A leucine sits in a loop near the start of this target, with a proline beside it and positively charged side chains close by. A binder here has to satisfy a greasy patch and a charged one at once. The target is a putative pre-16S rRNA nuclease from a Planctomycetota bacterium, and the binder is a nanobody. Every structure and every effect described below is computed by a prediction model; none has been measured.

Target sequence: MKGRVLAVDYGGRRTGLAVSDPLRIVASPLPPIDSRSLEETVAAVAAVVREREVRVVVVGMPYLPSGLEGEQCARVRLFLSSLREALPEGVAVESLDERFTTREAERLLRPTGRRRRELKEHIDSTAAVVLLRDYLGSGGVD

Starting binder sequence: QVQLQESGGGLVQAGGSLRLSCAASGNISSIELMGWYRQAPGKEREFVAAIYSGGSTEYADSVKGRFTISRDNAKNTVYLQMNSLKPEDTAVYYCASDHKGYWGQGTQVTVSS

The two are predicted to dock like this:
Amino acid sequence: MKGRVLAVDYGGRRTGLAVSDPLRIVASPLPPIDSRSLEETVAAVAAVVREREVRVVVVGMPYLPSGLEGEQCARVRLFLSSLREALPEGVAVESLDERFTTREAERLLRPTGRRRRELKEHIDSTAAVVLLRDYLGSGGVD
Amino acid sequence: QVQLQESGGGLVQAGGSLRLSCAASGNISSIELMGWYRQAPGKEREFVAAIYSGGSTEYADSVKGRFTISRDNAKNTVYLQMNSLKPEDTAVYYCASDHKGYWGQGTQVTVSS
Repeated sequence: MKGRVLAVDYGGRRTGLAVSDPLRIVASPLPPIDSRSLEETVAAVAAVVREREVRVVVVGMPYLPSGLEGEQCARVRLFLSSLREALPEGVAVESLDERFTTREAERLLRPTGRRRRELKEHIDSTAAVVLLRDYLGSGGVD
Repeated sequence: QVQLQESGGGLVQAGGSLRLSCAASGNISSIELMGWYRQAPGKEREFVAAIYSGGSTEYADSVKGRFTISRDNAKNTVYLQMNSLKPEDTAVYYCASDHKGYWGQGTQVTVSS
């Protein structure tokens, strides 16, 4: 049985969000979370999970180019741990390697003045859209 | 094995209504989730509505209150009732199921102002 997937791009100035439809065919950006507090960010993500009836949360893991973990990975692992504690039983939390999604995000955002002049709060969620599309394209085994 | 065929599109004035049908071939008794998507020229395909076998529904924010998805399991058919149509609803509409399936040609909906 499918159900919505939420992608979270944690660790930047804002936390980017993207959500799928229930059949996991399309990915759409959501407004990013503008908070630097771990607790506030976890609470905001949990609220989206409840509101949208999300079944799976996928969080990007920012490995170094070498494949090793740096300080950003440590922050994401703390976020994952806190998020798993805050979410209802039955909501899966997974992580996904971001090394391949960064270049795709740059391609989709390839800067034209048009995007920056016309886009709203969703511009900071484009990396989350790329992450979600990658997850859905890999079959999002569930 | 399950093939989906969309129908019911057409030209309608803003404020009007259309009802789309998605007829499934083959056995759909195991299909728990079916839905509608749409794609306007130059835009990415977007979610419209979904219905579970138990009757629960979900809608995109842009169509809530105007569109109603329904399912007749005996007829292997899903419907999308579209009311209060706007020019922004102009698109090719596709149906899909939770089985790995194929997009058909869809059905064109054109809403003139």

Residues are numbered sequentially along each chain, so binder numbers may differ from standard antibody schemes. The leucine is the target's Leu23, next to Pro22. In the starting model, the binder's Leu33 packs on both. Binder Tyr37 hydrogen-bonds to target Asp21 and packs on Ile25 and Val26, while Phe47 covers Asp21 and Pro22 and Trp103 covers Ile25. Charge pairs frame the site: binder Glu44 with target Arg133, and binder Glu58 with target Arg4. Glu58 also lies near target Glu53, a like charge. Binder Asp98 rests against target Lys2.

Design 1: position 33

Q: Leu33 is in CDR1, the first binding loop. What does L33F, a swap to a larger aromatic side chain, do?

A: Predicted affinity decreases sharply, and the starting design remains the best design so far. Leu33 packs on the target's Pro22 and Leu23, but the model cannot place Phe33 with confidence, so its new contacts can't be read. Perhaps the pocket suits leucine's size better than a bulky ring.

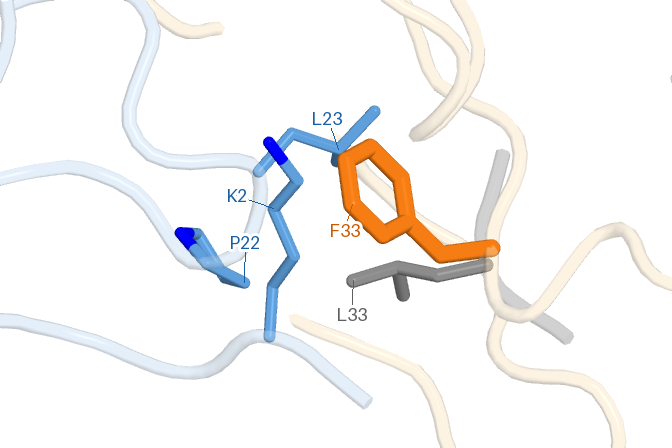
L33F, with the old side chain in gray, the new one in orange and target residues Lys2, Pro22 and Leu23 in blue, the variant laid onto the earlier design's pose. The close-ups each come from a single predicted structure, whose polar contacts are dashed; the text goes by what most predictions agree on, which may be fewer bonds.

Design 2: position 97

Q: Ser97 is a small residue in CDR3, the third binding loop. How does the starting design respond to S97R?

A: The mutation is predicted to impair binding, so it is not kept. Ser97 only grazes the target's Leu23, and the placement of Arg97 is too uncertain to interpret. A long, charged side chain is probably a poor match for a greasy leucine.

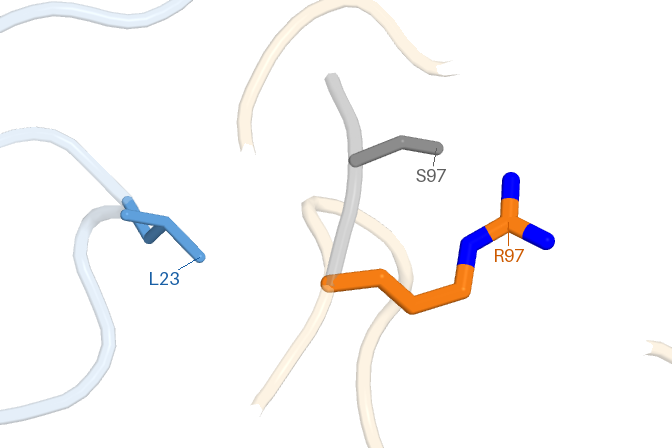
S97R beside target residue Leu23.

Design 3: positions 32 and 33

Q: Two CDR1 neighbors change together on the starting design: E32Y/L33Q. One loses a negative charge, the other a greasy side chain. What follows?

A: Computed binding goes down by a large margin, and the starting design still leads. Glu32 lightly touches the target's Met1, and Leu33 packs on Pro22 and Leu23; neither replacement has a trustworthy position. Polar Gln33 likely suits that greasy pair less well, but the two mutations can't be separated.

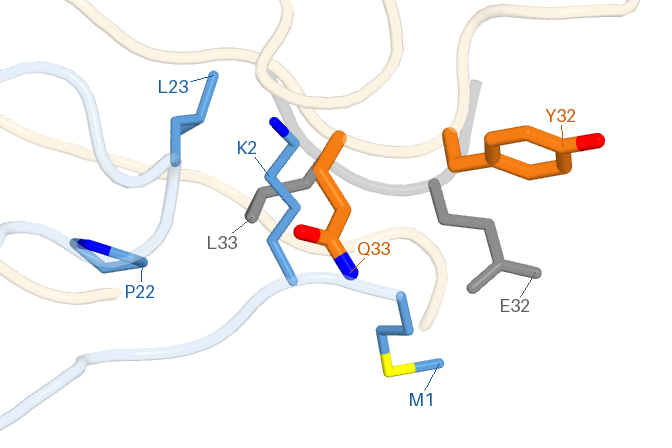
E32Y/L33Q near target residues Met1, Lys2, Pro22 and Leu23, the variant laid onto the earlier design's pose.

Design 4: position 52

Q: Tyr52 is in CDR2, the second binding loop. Y52R trades its aromatic ring for a positive charge, on a site that already has several. Help or harm?

A: Predicted affinity increases, and Y52R is carried forward in the best design so far. The contacts don't explain why. Tyr52 makes only a light touch on the target's Pro22, while Arg52 comes near the target's Arg55, a like charge that would normally count against it.

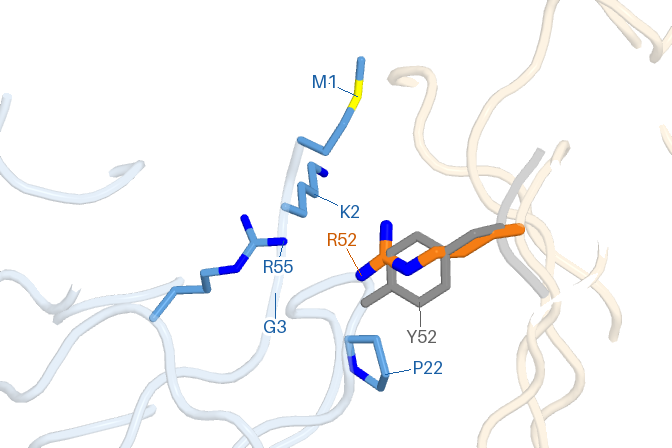
Y52R near target residues Met1, Lys2, Gly3, Pro22 and Arg55.

Design 5: position 98

Q: With Arg52 in place, D98G removes the whole side chain of a CDR3 aspartate. Does the binder miss it?

A: The change is expected to reduce affinity, and Asp98 stays. It packs on the target's Lys2; Gly98 leaves only faint contact with Lys2 and Leu23. Losing a negative charge beside a positive lysine is a plausible reason.

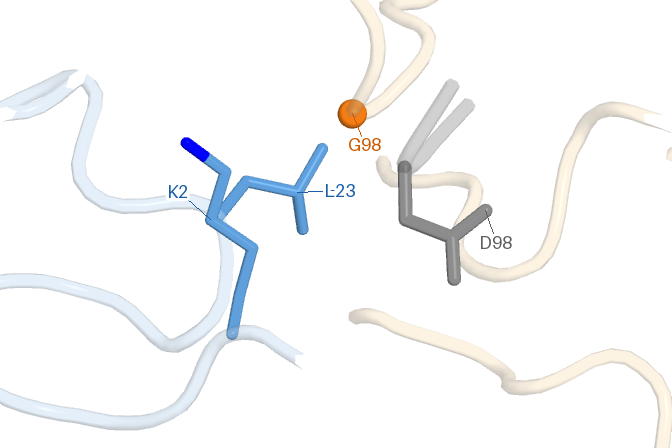
D98G near target residues Lys2 and Leu23.

Design 6: position 32

Q: Glu32 is changed alone this time, on the best design so far. E32K reverses its charge. What happens?

A: Computed binding goes down, and Glu32 is retained. Glu32 packs on the target's Met1, whereas Lys32 hardly reaches it. The target's Lys2 and Arg4 make this end of the site positive, so another positive charge may be unwelcome.

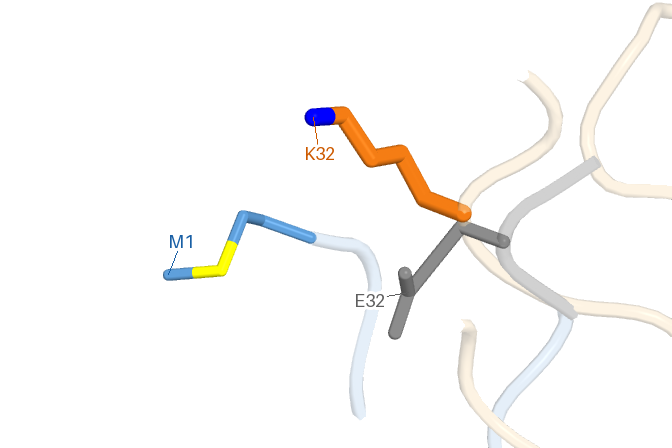
E32K beside target residue Met1.

Design 7: positions 32 and 96

Q: E32W/A96D puts a large aromatic in CDR1 and a negative charge in CDR3, both on the best design so far. How does the pair fare?

A: It is predicted to impair binding severely, and neither mutation is kept. Glu32 packs on the target's Met1, and Ala96 lightly touches Leu23 and Ile25. Neither new side chain can be placed reliably. Asp96 would bring charge to greasy neighbors, a likely penalty, though Trp32 may be equally to blame.

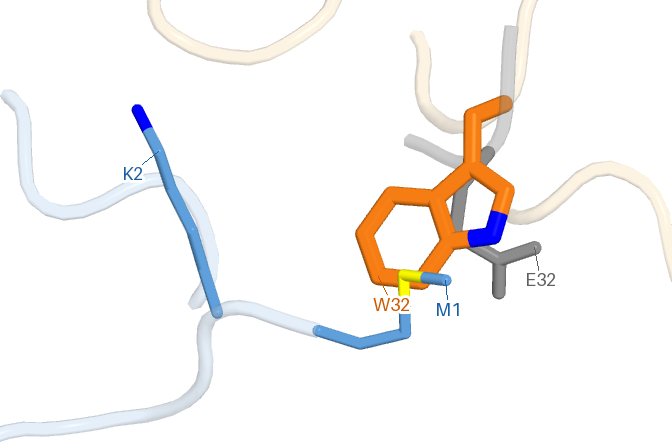
E32W near target residues Met1 and Lys2, the variant laid onto the earlier design's pose.

Design 8: positions 50 and 98

Q: A50L enlarges a small CDR2 residue while D98H replaces the CDR3 aspartate with a ring. Can the best design so far take both?

A: Predicted affinity decreases greatly, and the pair is dropped. Ala50 has slight contact with the target's Pro22 and Leu23, and Asp98 packs on Lys2; the model settles on no dependable position for either replacement. Histidine lacks aspartate's negative charge, which may matter beside Lys2, but the larger Leu50 could also be at fault.

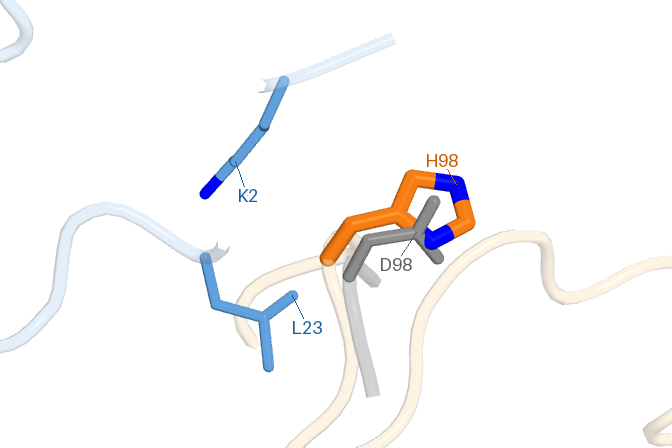
D98H near target residues Lys2 and Leu23.

Design 9: positions 33 and 98

Q: L33Y/D98E adds a ring with a hydroxyl in CDR1 and lengthens the acid in CDR3 without changing its charge. Is that gentle enough?

A: No: computed binding falls steeply, and the best design so far is unchanged. Tyr33 packs on the target's Pro22 and Leu23 but gives up Leu33's packing on Lys2. Glu98 only skims Met1, Lys2 and Leu23, where Asp98 packs on Lys2. Side-chain size seems to matter here as well as charge, though the blame can't be divided.

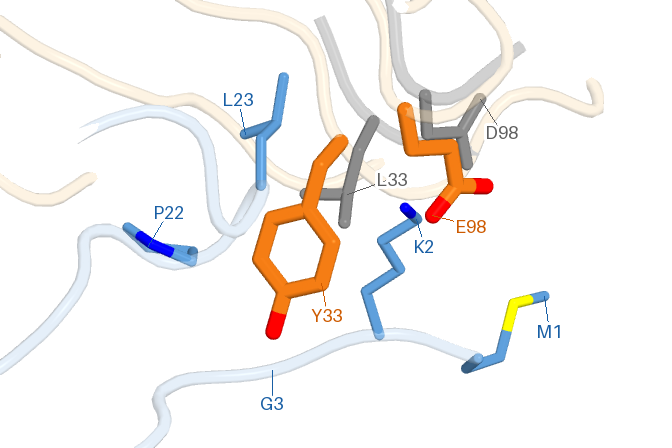
L33Y/D98E near target residues Met1, Lys2, Gly3, Pro22 and Leu23.

Design 10: positions 58 and 59

Q: Two CDR2 neighbors are trimmed: E58D shortens an acid, and Y59F removes a hydroxyl. What becomes of the best design so far?

A: The pair is expected to enhance affinity, and both mutations join Y52R in the new best design so far. Asp58 keeps Glu58's salt bridge with the target's Arg4 and its packing on Pro22, but is no longer close to the like-charged Glu53. That relief may help. Phe59 gains a faint touch on Arg4, where Tyr59 has no steady contact, so its share is unknown.

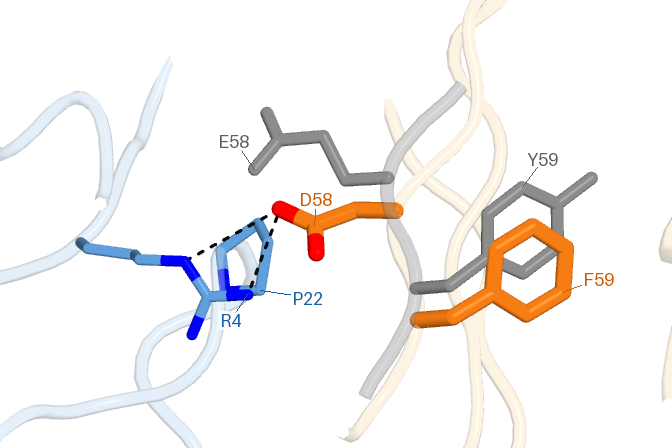
E58D/Y59F near target residues Arg4 and Pro22.

Design 11: position 98

Q: D98G is tried again, now alongside Arg52, Asp58 and Phe59. Does the new setting change the answer?

A: Binding is again predicted to weaken, and Asp98 remains. Gly98 makes a hydrogen bond to the target's Lys2 through its own backbone, but the packing of Asp98 is gone, and Leu33 also loses its hold on Lys2. The backbone bond apparently doesn't make up for the missing acidic side chain.

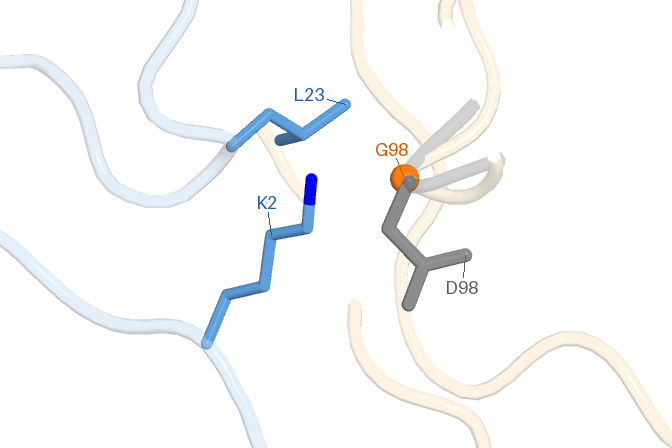
D98G, on the updated design, near target residues Lys2 and Leu23.

Design 12: positions 33 and 98

Q: L33I/D98P keeps position 33 greasy, with a differently branched side chain, and puts a rigid, uncharged residue at 98. Is a close relative of leucine good enough?

A: The pair is predicted to impair binding, so the best design so far stands. Ile33 still packs on the target's Pro22 and Leu23 but not on Lys2, and Pro98 barely meets Lys2 and Leu23. The lost negative charge is one likely reason; how much Ile33 contributes is unclear.

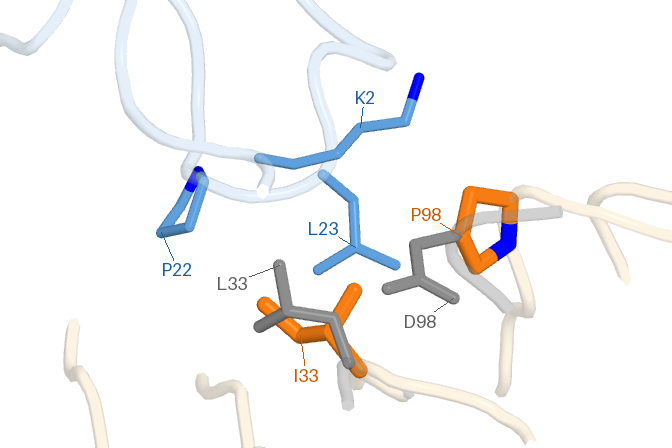
L33I/D98P near target residues Lys2, Pro22 and Leu23.

Design 13: position 35

Q: Gly35, in CDR1, has no side chain. G35T adds a small, polar one to the best design so far. Does it matter?

A: Predicted affinity is about the same, so the mutation is not adopted. Gly35 brushes the target's Leu23; Thr35 brushes Asp21 and Val26 instead, in a shifted binding pose. One faint set of contacts replaces another, which may be why little changes.

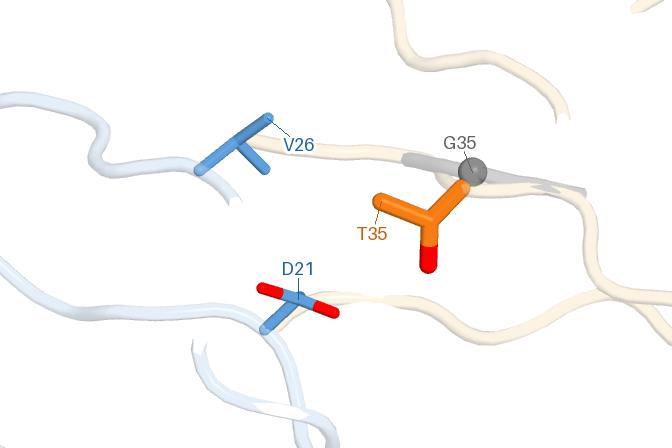
G35T near target residues Asp21 and Val26, with the old binder laid onto the new pose.

Design 14: positions 32 and 100

Q: E32R/K100P makes CDR1 more positive and takes a positive charge out of CDR3. How does the best design so far cope?

A: Computed binding drops heavily, and both mutations are rejected. Arg32 actually packs on the target's Met1 more fully than Glu32 does. Pro100, however, loses Lys100's packing on Val141, and Leu33 and Asp98 both lose theirs on Lys2. The shorter proline may simply not reach Val141, but Arg32 could share the blame.

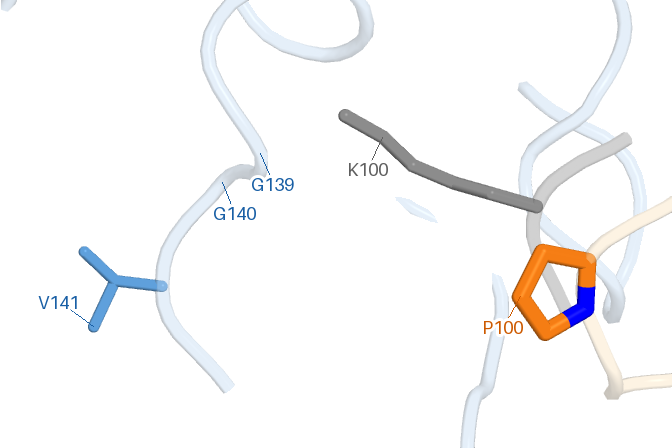
K100P near target residues Gly139, Gly140 and Val141.

Design 15: positions 33 and 52

Q: L33V/R52Y shortens the greasy CDR1 side chain and restores the original tyrosine in CDR2. What does the best design so far lose or gain?

A: Predicted affinity decreases, and Leu33 and Arg52 are kept. Val33 packs on the target's Lys2 and Leu23 but no longer on Pro22, possibly because it is smaller. Tyr52 exchanges a light touch on Met1 for one on Pro22, and Ala50 gains packing on Pro22. Those gains don't offset the loss, and the two mutations can't be told apart.

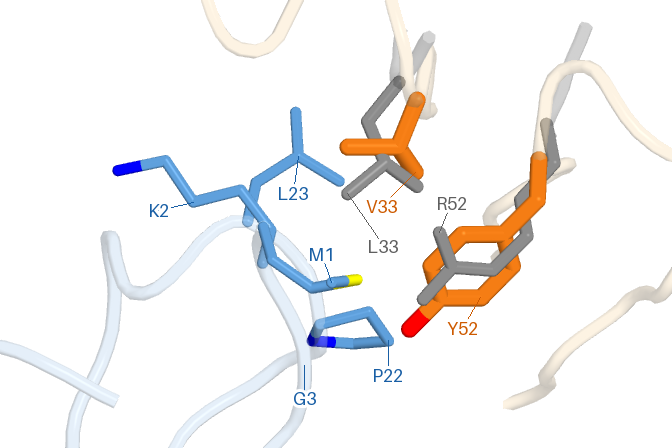
L33V/R52Y near target residues Met1, Lys2, Gly3, Pro22 and Leu23.

The overall best

The overall best design carries Y52R/E58D/Y59F, and its predicted affinity is far higher than that of the starting design. The model is moderately confident in its interface, which also includes a salt bridge from binder Asp61 to target Arg52 and a hydrogen bond from the backbone of binder Gly42 to target Arg115.

Final binder sequence: QVQLQESGGGLVQAGGSLRLSCAASGNISSIELMGWYRQAPGKEREFVAAIRSGGSTDFADSVKGRFTISRDNAKNTVYLQMNSLKPEDTAVYYCASDHKGYWGQGTQVTVSS

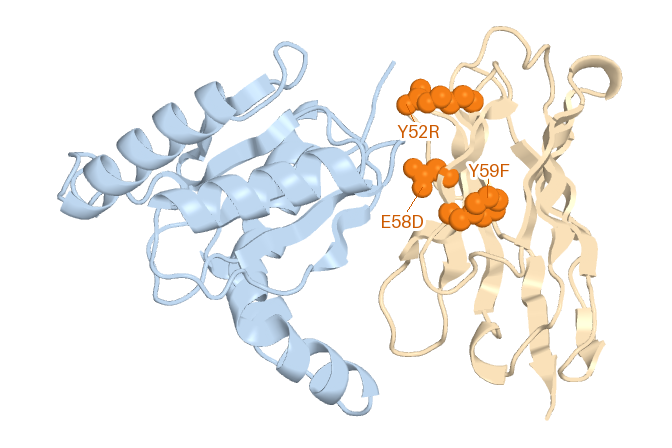
The whole final complex, with the target in pale blue, the binder in pale orange and the side chains that differ from the start as orange spheres.

What this target wants from a binder

The predictions favor a greasy center with acids around it. At position 33, leucine outperforms every replacement tried, though only phenylalanine was tested alone. It meets the target's Lys2, Pro22 and Leu23, so keep it. Tyr37, Phe47 and Trp103 cover the neighboring surface in the model and were never varied.

Position 98 favors aspartate against Lys2: glycine is predicted to be worse in both settings, and histidine, glutamate and proline fare no better within pairs. Position 32 favors glutamate near Met1; lysine alone is worse, and pairs containing tyrosine, tryptophan or arginine also lose. At position 58, a short acid can hold Arg4 while staying clear of Glu53, though its benefit is not separated from that of Phe59. Glu44 and Asp61 add modelled salt bridges to Arg133 and Arg52.

Arginine at 52 is favored for reasons the contacts leave open. Lysine at 100 looks worth keeping for its packing on Val141, though it was tested only in a pair. Avoid a bulky charged residue at 97, and be wary of enlarging Ala50 or charging Ala96, each tried only in company. Position 35 appears tolerant of threonine.